Target, the albumin domain of serum albumin SDS-1 from Petromyzon marinus: HKLTEASHKSQNLCKALKSLGKEKFEDRIIVRFTQRAPQAPFELIQKLAHRFEVLAEKCCELGHSDRCLVEERYTVDDELCLEQSFVATCPRLSSCCSLSGSSRAQCLETVPVLETSDKASPATPTLPISEQCTLWAGKPVEFHKRVVWQISHRYPTTGVAQVEALAHHYLEHLTICCASEDKDTCIATEVAEFKS

Starting minibinder: SALSPADRRTMARLKRLSAAREARFLNALRRSTSPSEIPRIRREFRRVIREYRQLERKGRATASPALRREIEAHFAGPIAFAELKLQQWLARQ

This is the structural model for those sequences.
């Protein structure tokens, strides 16, 4: 019975990876993790999302992907519970670290989304526009993920598809402003509504 | 492959048109500070969504497959943003 549930869950995860591709699969994990752990630094979340994407690729190529995903998930959860930044910044999730195996995995998956009453982006400092432009030009995949993370943090109940659409919308405005001579004025006009 | 110069001009035109609709809707939200405005704001929301869908449909009707994908990718953003801003505005009432 548990193998049947694991098989259906692994089939759904592998189907999601195939249909979304690597980058959007990682984005989905970023959204989900951020909305449950809003205090987590971007670097932790990006590393974790990439790690889960890599294990999904590995496991979904195997004939026994369900067993692979279960076993590799426990390894990733063990590593996460040893991360100092996770323990320090994610107390609601790291409390699951007193459990192990499937109990820990279930605990981590069932932590509810946390809405905050303070909407001023207190945990995610906004990068200066010149730095955003440099990253967007030089590391577009990574910067796109940072935007996904920021939107997920600010809008903790917004679904993955909406977060992706909002990220695309923000990056369209940023592309315009990075080509502008007065980037600060452009940002103040073009993205002001994203901040409020 | 990459968009032609004509396709780039088409996208630029569609982005200007959608931005004008977005600005009108956001201005309506900004000027409305009373729960008595809820029915009007819901009508303005439905209007901007209809206009986005109309612009998307017209742009896609004669577009190459590559341009069609770009048009779809673009309009998902303003639609999601309008929904988000409506939800935020309603919650403040």
């Amino acid at each position: 019975h548990k193998l049947t549930e694991a098989s259906h869950k692994s089939q759904n995860l592998c189907k999601a990876l195939k249909s979304l591709g690597k980058e959007k699969f990682e984005d989905r994990i970023i959204v989900r993790f951020t909305q449950r752990a809003p205090q987590a630094p971007f670097e932790l979340i990006q590393k974790l999302a990439h790690r889960f994407e890599v294990l999904a690729e590995k496991c979904c190529e195997l004939g026994h992907s369900d067993r692979c995903l279960v076993e590799e998930r426990y390894t990733v959860d063990d590593e996460l519970c040893l991360e100092q930044s996770f323990v320090a910044t994610c107390p609601r999730l790291s409390s699951c670290c007193s459990l192990s195996g499937s109990s820990r995995a279930q605990c981590l998956e069932t932590v509810p989304v946390l809405e905050t009453s303070d909407k001023a982006s207190p945990a995610t400092p906004t990068l200066p526009i010149s730095e955003q432009c440099t990253l967007w030009a030089g590391k577009p995949v990574e910067f796109h993920k940072r935007v996904v993370w920021q939107i997920s943090h600010r809008y903790p109940t917004t679904g993955v598809a909406q977060v992706e659409a909002l990220a695309h919308h923000y990056l369209e405005h940023l592309t315009i402003c990075c080509a502008s001579e007065d980037k600060d004025t452009c940002i103040a006009t073009e993205v002001a509504e994203f901040k409020s | 492959s990459a968009l032609s110069p004509a396709d780039r001009r088409t996208m630029a035109r569609l982005k200007r048109l959608s931005a004008a609709r977005e600005a009108r809707f956001l201005n309506a939200l900004r000027r409305s500070t009373s729960p008595s405005e809820i029915p009007r704001i819901r009508r303005e929301f439905r209007r901007v969504i209809r206009e986005y869908r109309q612009l998307e449909r017209k742009g896609r009707a004669t577009a190459s497959p590559a341009l069609r994908r770009e048009i779809e990718a673009h309009f998902a953003g303003p639609i999601a943003f309008a929904e988000l801003k409506l939800q935020q505005w309603l919650a403040r009432q």

All structures and effects on binding described here are computed predictions, not laboratory measurements.

## Round 1

E22R + A73E + H74M comes out far behind the starting design in the prediction. On binder helix 1, Arg22 keeps the hydrogen bond to target His169 and adds salt bridges to Glu190 and Glu193. On helix 3, however, position 73 loses its backbone hydrogen bond to target His168, and Met74 loses histidine's hydrogen bond and packing with Glu172. Binder Lys15 also releases Glu172, and these losses seem to outweigh the gains.

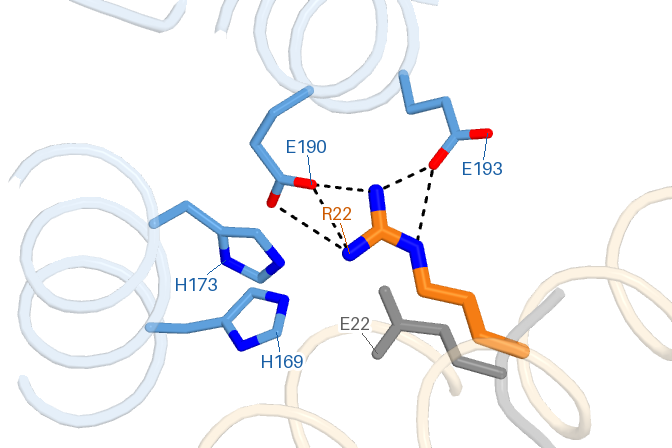
E22R with target His169, Glu190 and Glu193, showing the old side chain in gray, the new in orange and target residues in blue. These views use one predicted model apiece and draw its polar contacts as dashes; the text follows the consensus of the predictions, so the two can differ.

## Round 2

With E22V + F81I, predicted binding is much weaker. The binder can no longer be placed reliably. Its Phe81 had rested against target Leu166, His169, Glu193 and Phe194, a patch isoleucine may be too small to cover, and valine cannot replace Glu22's hydrogen bond to His169.

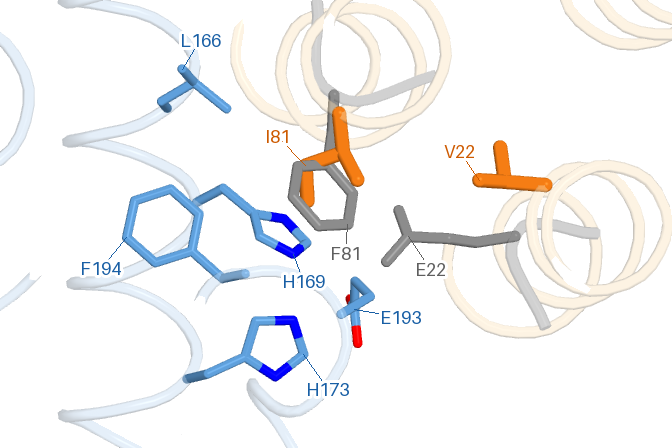
E22V + F81I with target Leu166, His169, Glu193 and Phe194.

## Round 3

A76R + G77I falls far behind in the prediction. Binder Ala76 and Gly77 had only brushed target Ala165, with Gly77 also near His169. The new placement is uncertain, but larger side chains here may hold the helices apart.

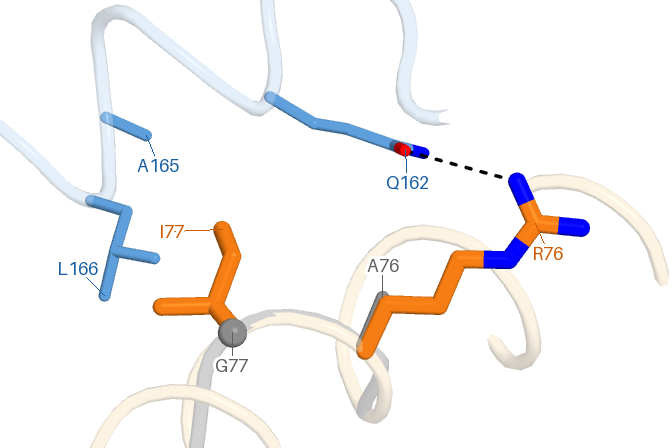
A76R + G77I near target Gln162, Ala165 and Leu166, with the old binder laid onto the new pose.

## Round 4

Predicted binding is about the same with A20P + A73E + Q88N. Binder Glu73 trades the backbone hydrogen bond to target His168 for packing and a salt bridge to target Lys24, while binder His74 loses its packing against Glu172. These shifts may cancel. Binder Pro20 is off the interface, and Asn88 only grazes it.

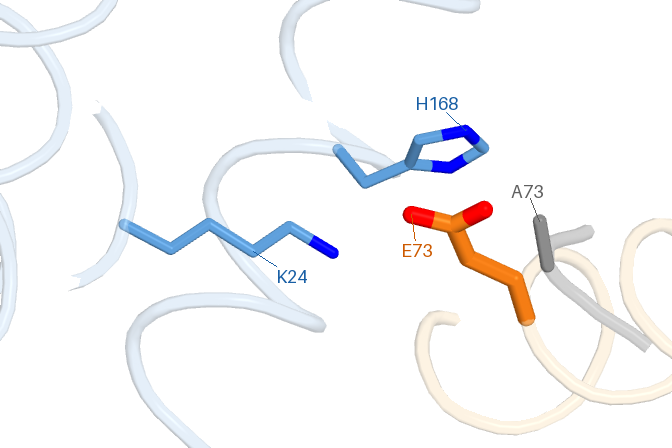
A73E with target Lys24 and His168.

## Round 5

S18T + A19G draws level with the start in the prediction. Neither helix 1 position holds a target contact before or after, which probably explains the indifference.

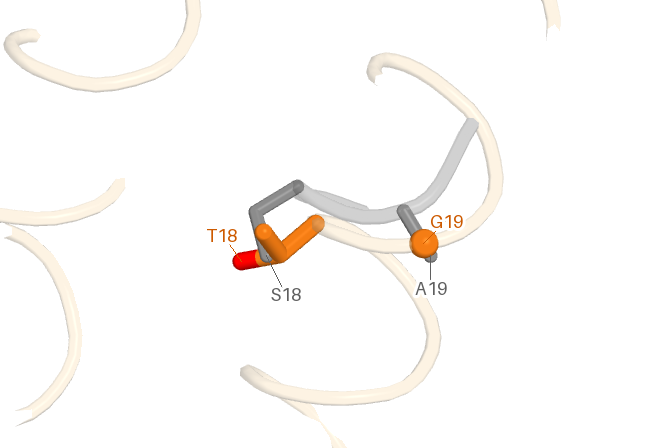
S18T + A19G, with no target residue near enough to draw.

## Round 6

K15R + H74M makes predicted binding much weaker. Binder Arg15 preserves the salt bridge to target Glu172, but Met74 again loses hold of that residue, and Ala73's backbone bond to target His168 disappears. Suspicion falls on methionine, whose side chain cannot donate a hydrogen bond to a carboxylate.

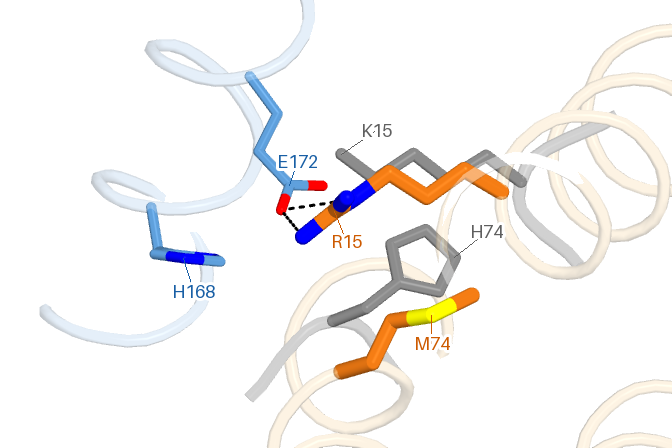
K15R + H74M with target His168 and Glu172.

## Round 7

The prediction puts E22S + G77F + K85Y far behind. No dependable arrangement of the complex emerges. Binder Glu22 had hydrogen-bonded to target His169, and Lys85 to target Ser196 and the Glu193 backbone. Losing those bonds could matter, as could forcing a ring into glycine's place.

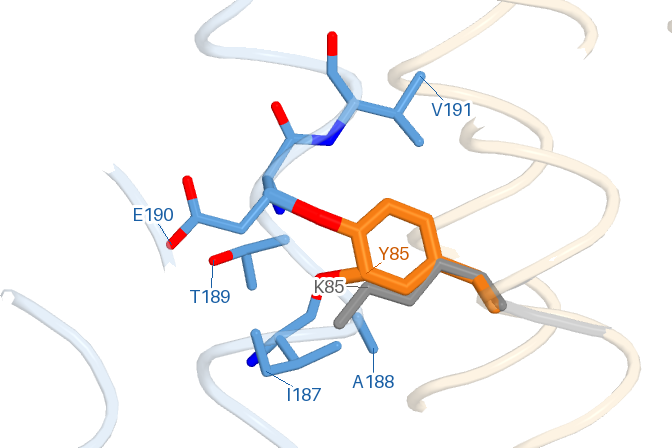
K85Y near target Ile187 through Val191, with the old binder laid onto the new pose.

## Round 8

A20V + Q88N leaves predicted binding essentially unchanged. Binder position 20 stays out of contact, and Asn88, like glutamine, only skims target Tyr155 and Ser196. A new salt bridge from binder Lys85 to target Glu193 brings no evident benefit.

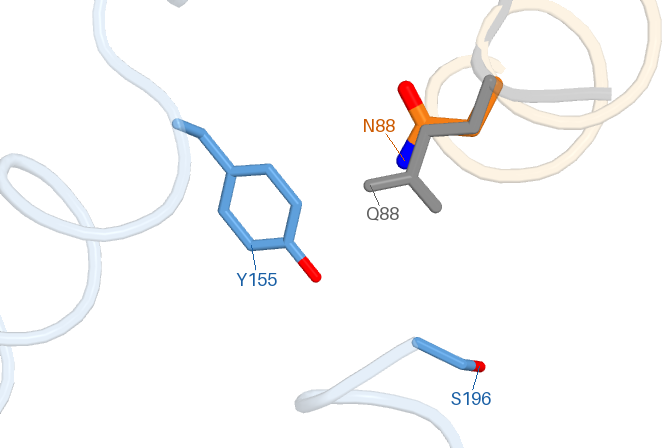
Q88N with target Tyr155 and Ser196.

## Round 9

For R30K + G77Y + P78Y, predicted binding is far weaker. Binder Arg30 had paired with target Glu193, and Pro78 had lain against His169, but the binder now has no reliable placement. Crowding by the adjacent tyrosines would fit the earlier results at Gly77, though the mutations cannot be separated.

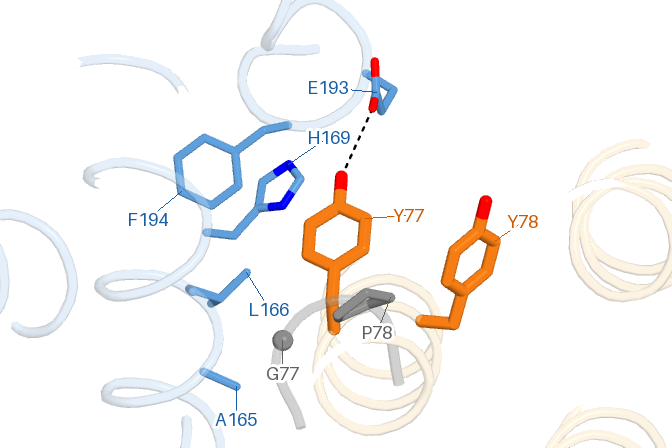
G77Y + P78Y with target Ala165, Leu166, His169, Glu193 and Phe194.

## Round 10

R69K + P78A comes out ahead in the prediction and becomes the best design so far. Binder Ala78 touches target His169 less than proline did, and position 69 remains out of contact. Binder Gln88 gains a hydrogen bond to target Tyr155, while those to His168 and Ser196 lapse. The contacts do not clearly explain the gain; removing a proline may let helix 3 sit more regularly.

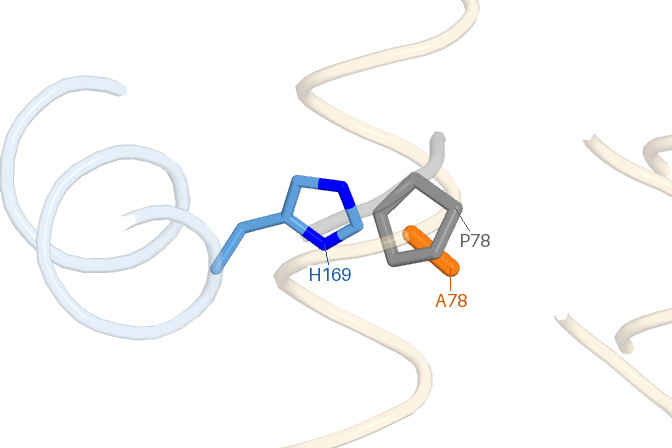
P78A with target His169.

## Round 11

Added to this new design, A73L + L84M + Q88I makes little difference to predicted binding. Binder Leu73 still leans on target His168, Met84 reaches Glu193 as well as Tyr155 and Leu166, and Ile88 swaps the Tyr155 hydrogen bond for packing. Losses elsewhere, including binder Phe81's contact with target Phe194, may offset the added packing. The mutations are not kept.

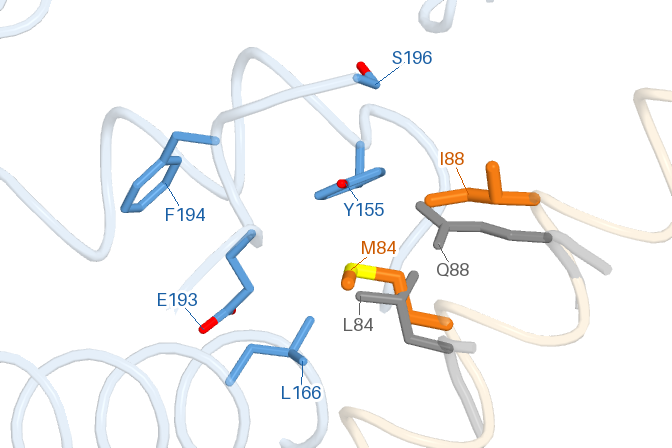
L84M + Q88I with target Tyr155, Leu166 and Glu193.

## Round 12

M11L + A73P + Q88N edges slightly ahead in the prediction and is carried forward. Binder Leu11 has no lasting target contact, Pro73 meets target His168 as alanine did, and Asn88 gives up the hydrogen bond to Tyr155. Binder Glu22 also ends up near the like charge of target Glu190. These contacts leave the small gain unexplained.

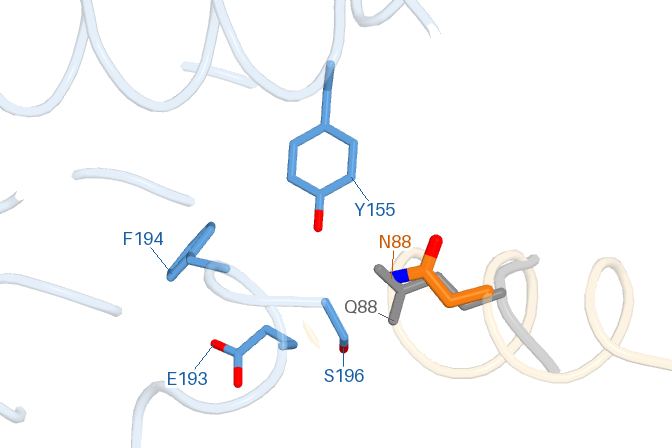
Q88N with target Tyr155, Glu193, Phe194 and Ser196.

## Round 13

Predicted binding becomes much weaker with P73L + H74M + I79A. Binder Leu73 keeps the contact with target His168, and position 79 stays off the interface. Met74 does lie against target Glu172 this time, but without the hydrogen bond, suggesting that packing alone cannot replace histidine.

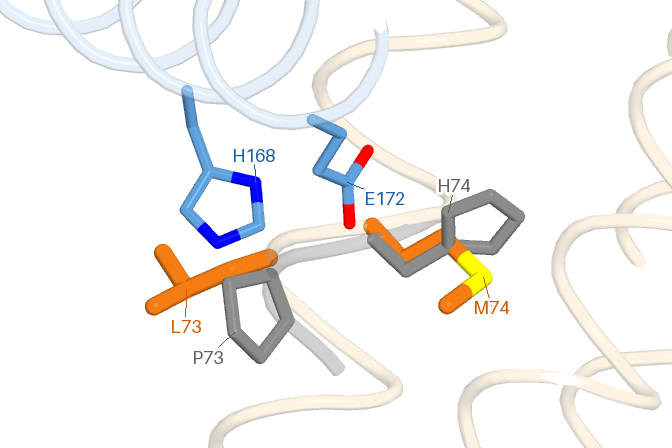
P73L + H74M with target His168 and Glu172.

## Round 14

R68A + A78K + Q87N gives slightly stronger predicted binding and is now the best design so far. Binder Lys78 lays its long side chain against target His169, which alanine hardly reached. Binder Lys85 regains hydrogen bonds to target Ser196 and the Glu193 backbone, and Glu22 no longer sits close to target Glu190. Positions 68 and 87 make no steady contact, so Lys78 is a plausible but unproven contributor.

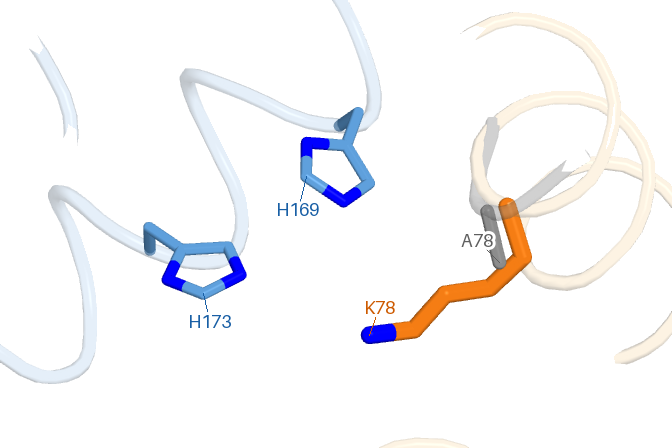
A78K with target His169 and His173.

## Round 15

S1G + N27A roughly ties with the best design so far in the prediction and is not kept. Neither the binder's first residue nor position 27 on helix 1 engages the target in either version.

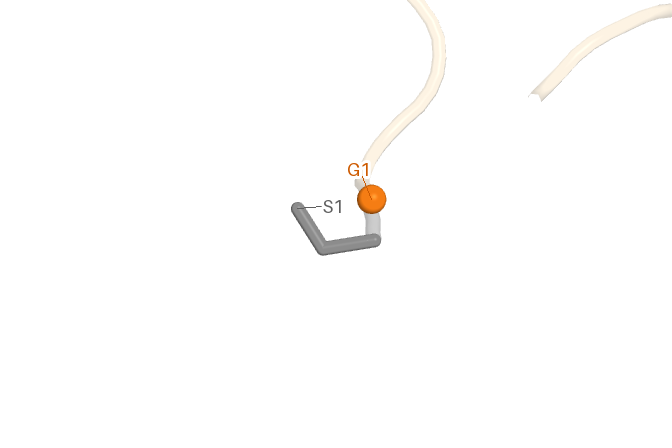
S1G, with no target residue near enough to draw.

## Round 16

Under R8E + K15R + I49L, predicted binding holds steady, and the mutations are dropped. Binder Arg15 maintains the salt bridge to target Glu172, while positions 8 and 49 lie outside the interface. This tolerance of arginine further implicates H74M in round 6.

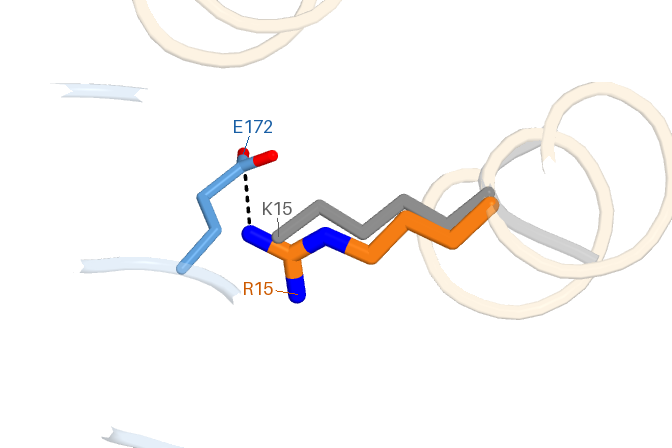
K15R with target Glu172.

## Round 17

P73Q + G77L + E83H lands far behind in the prediction. Binder Leu77 presses on target His169 and His83 on Gln162, while Gln73 nearly leaves His168. Binder Lys15 and His74 lose their polar bonds to target Glu172, as does Glu22 to His169. Leucine may act as a wedge where glycine allowed a close approach.

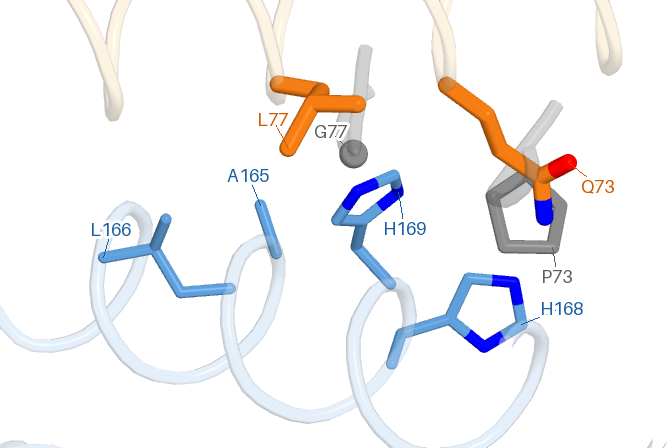
P73Q + G77L with target Ala165, Leu166, His168 and His169.

## The best design and what the target favors

The best design overall comes from round 14 and carries M11L + R68A + R69K + A73P + P78K + Q87N + Q88N. Its predicted binding is far stronger than the starting design's, and its interface is modelled with confidence.

Final sequence: SALSPADRRTLARLKRLSAAREARFLNALRRSTSPSEIPRIRREFRRVIREYRQLERKGRATASPALAKEIEPHFAGKIAFAELKLNNWLARQ

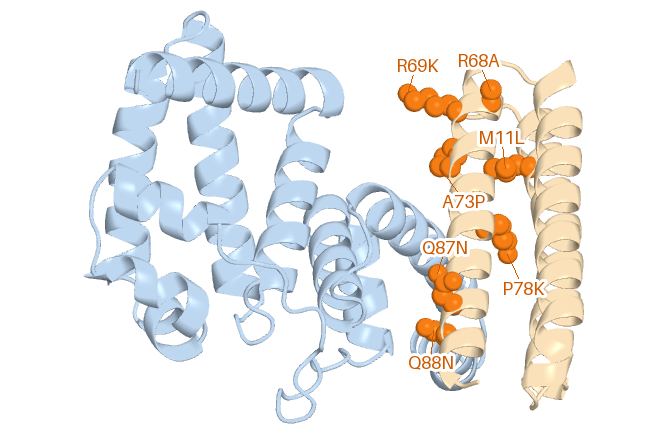
The final complex, with the target in pale blue, the binder in pale orange and side chains that differ from the start as orange spheres.

The predictions favor a hydrophobic face on binder helix 3, where Ala80, aromatic Phe81 and Leu84 together cover target Tyr155, Leu166, His169 and Phe194. Polar contacts surround it. Target Glu172 takes a hydrogen bond from binder His74 and a positive partner, lysine or arginine, at position 15. Binder Glu22 bonds to target His169, and the positive Arg30 and Lys85 pair with target Glu193. Further along, binder Lys85, Asn88 and Arg92 supply hydrogen bonds around target Ser196 and Tyr155.

Binder positions 73 and 88 accept varied side chains, and the favored designs have alanine or lysine in place of Pro78. The predictions argue against bulk at Gly77 and methionine at His74, since every such variant falls far behind, although always alongside other mutations. Replacing Glu22 or Phe81 also looks risky, on thinner evidence. New contacts appear to be worth little when they come at the cost of the bonds to target Glu172.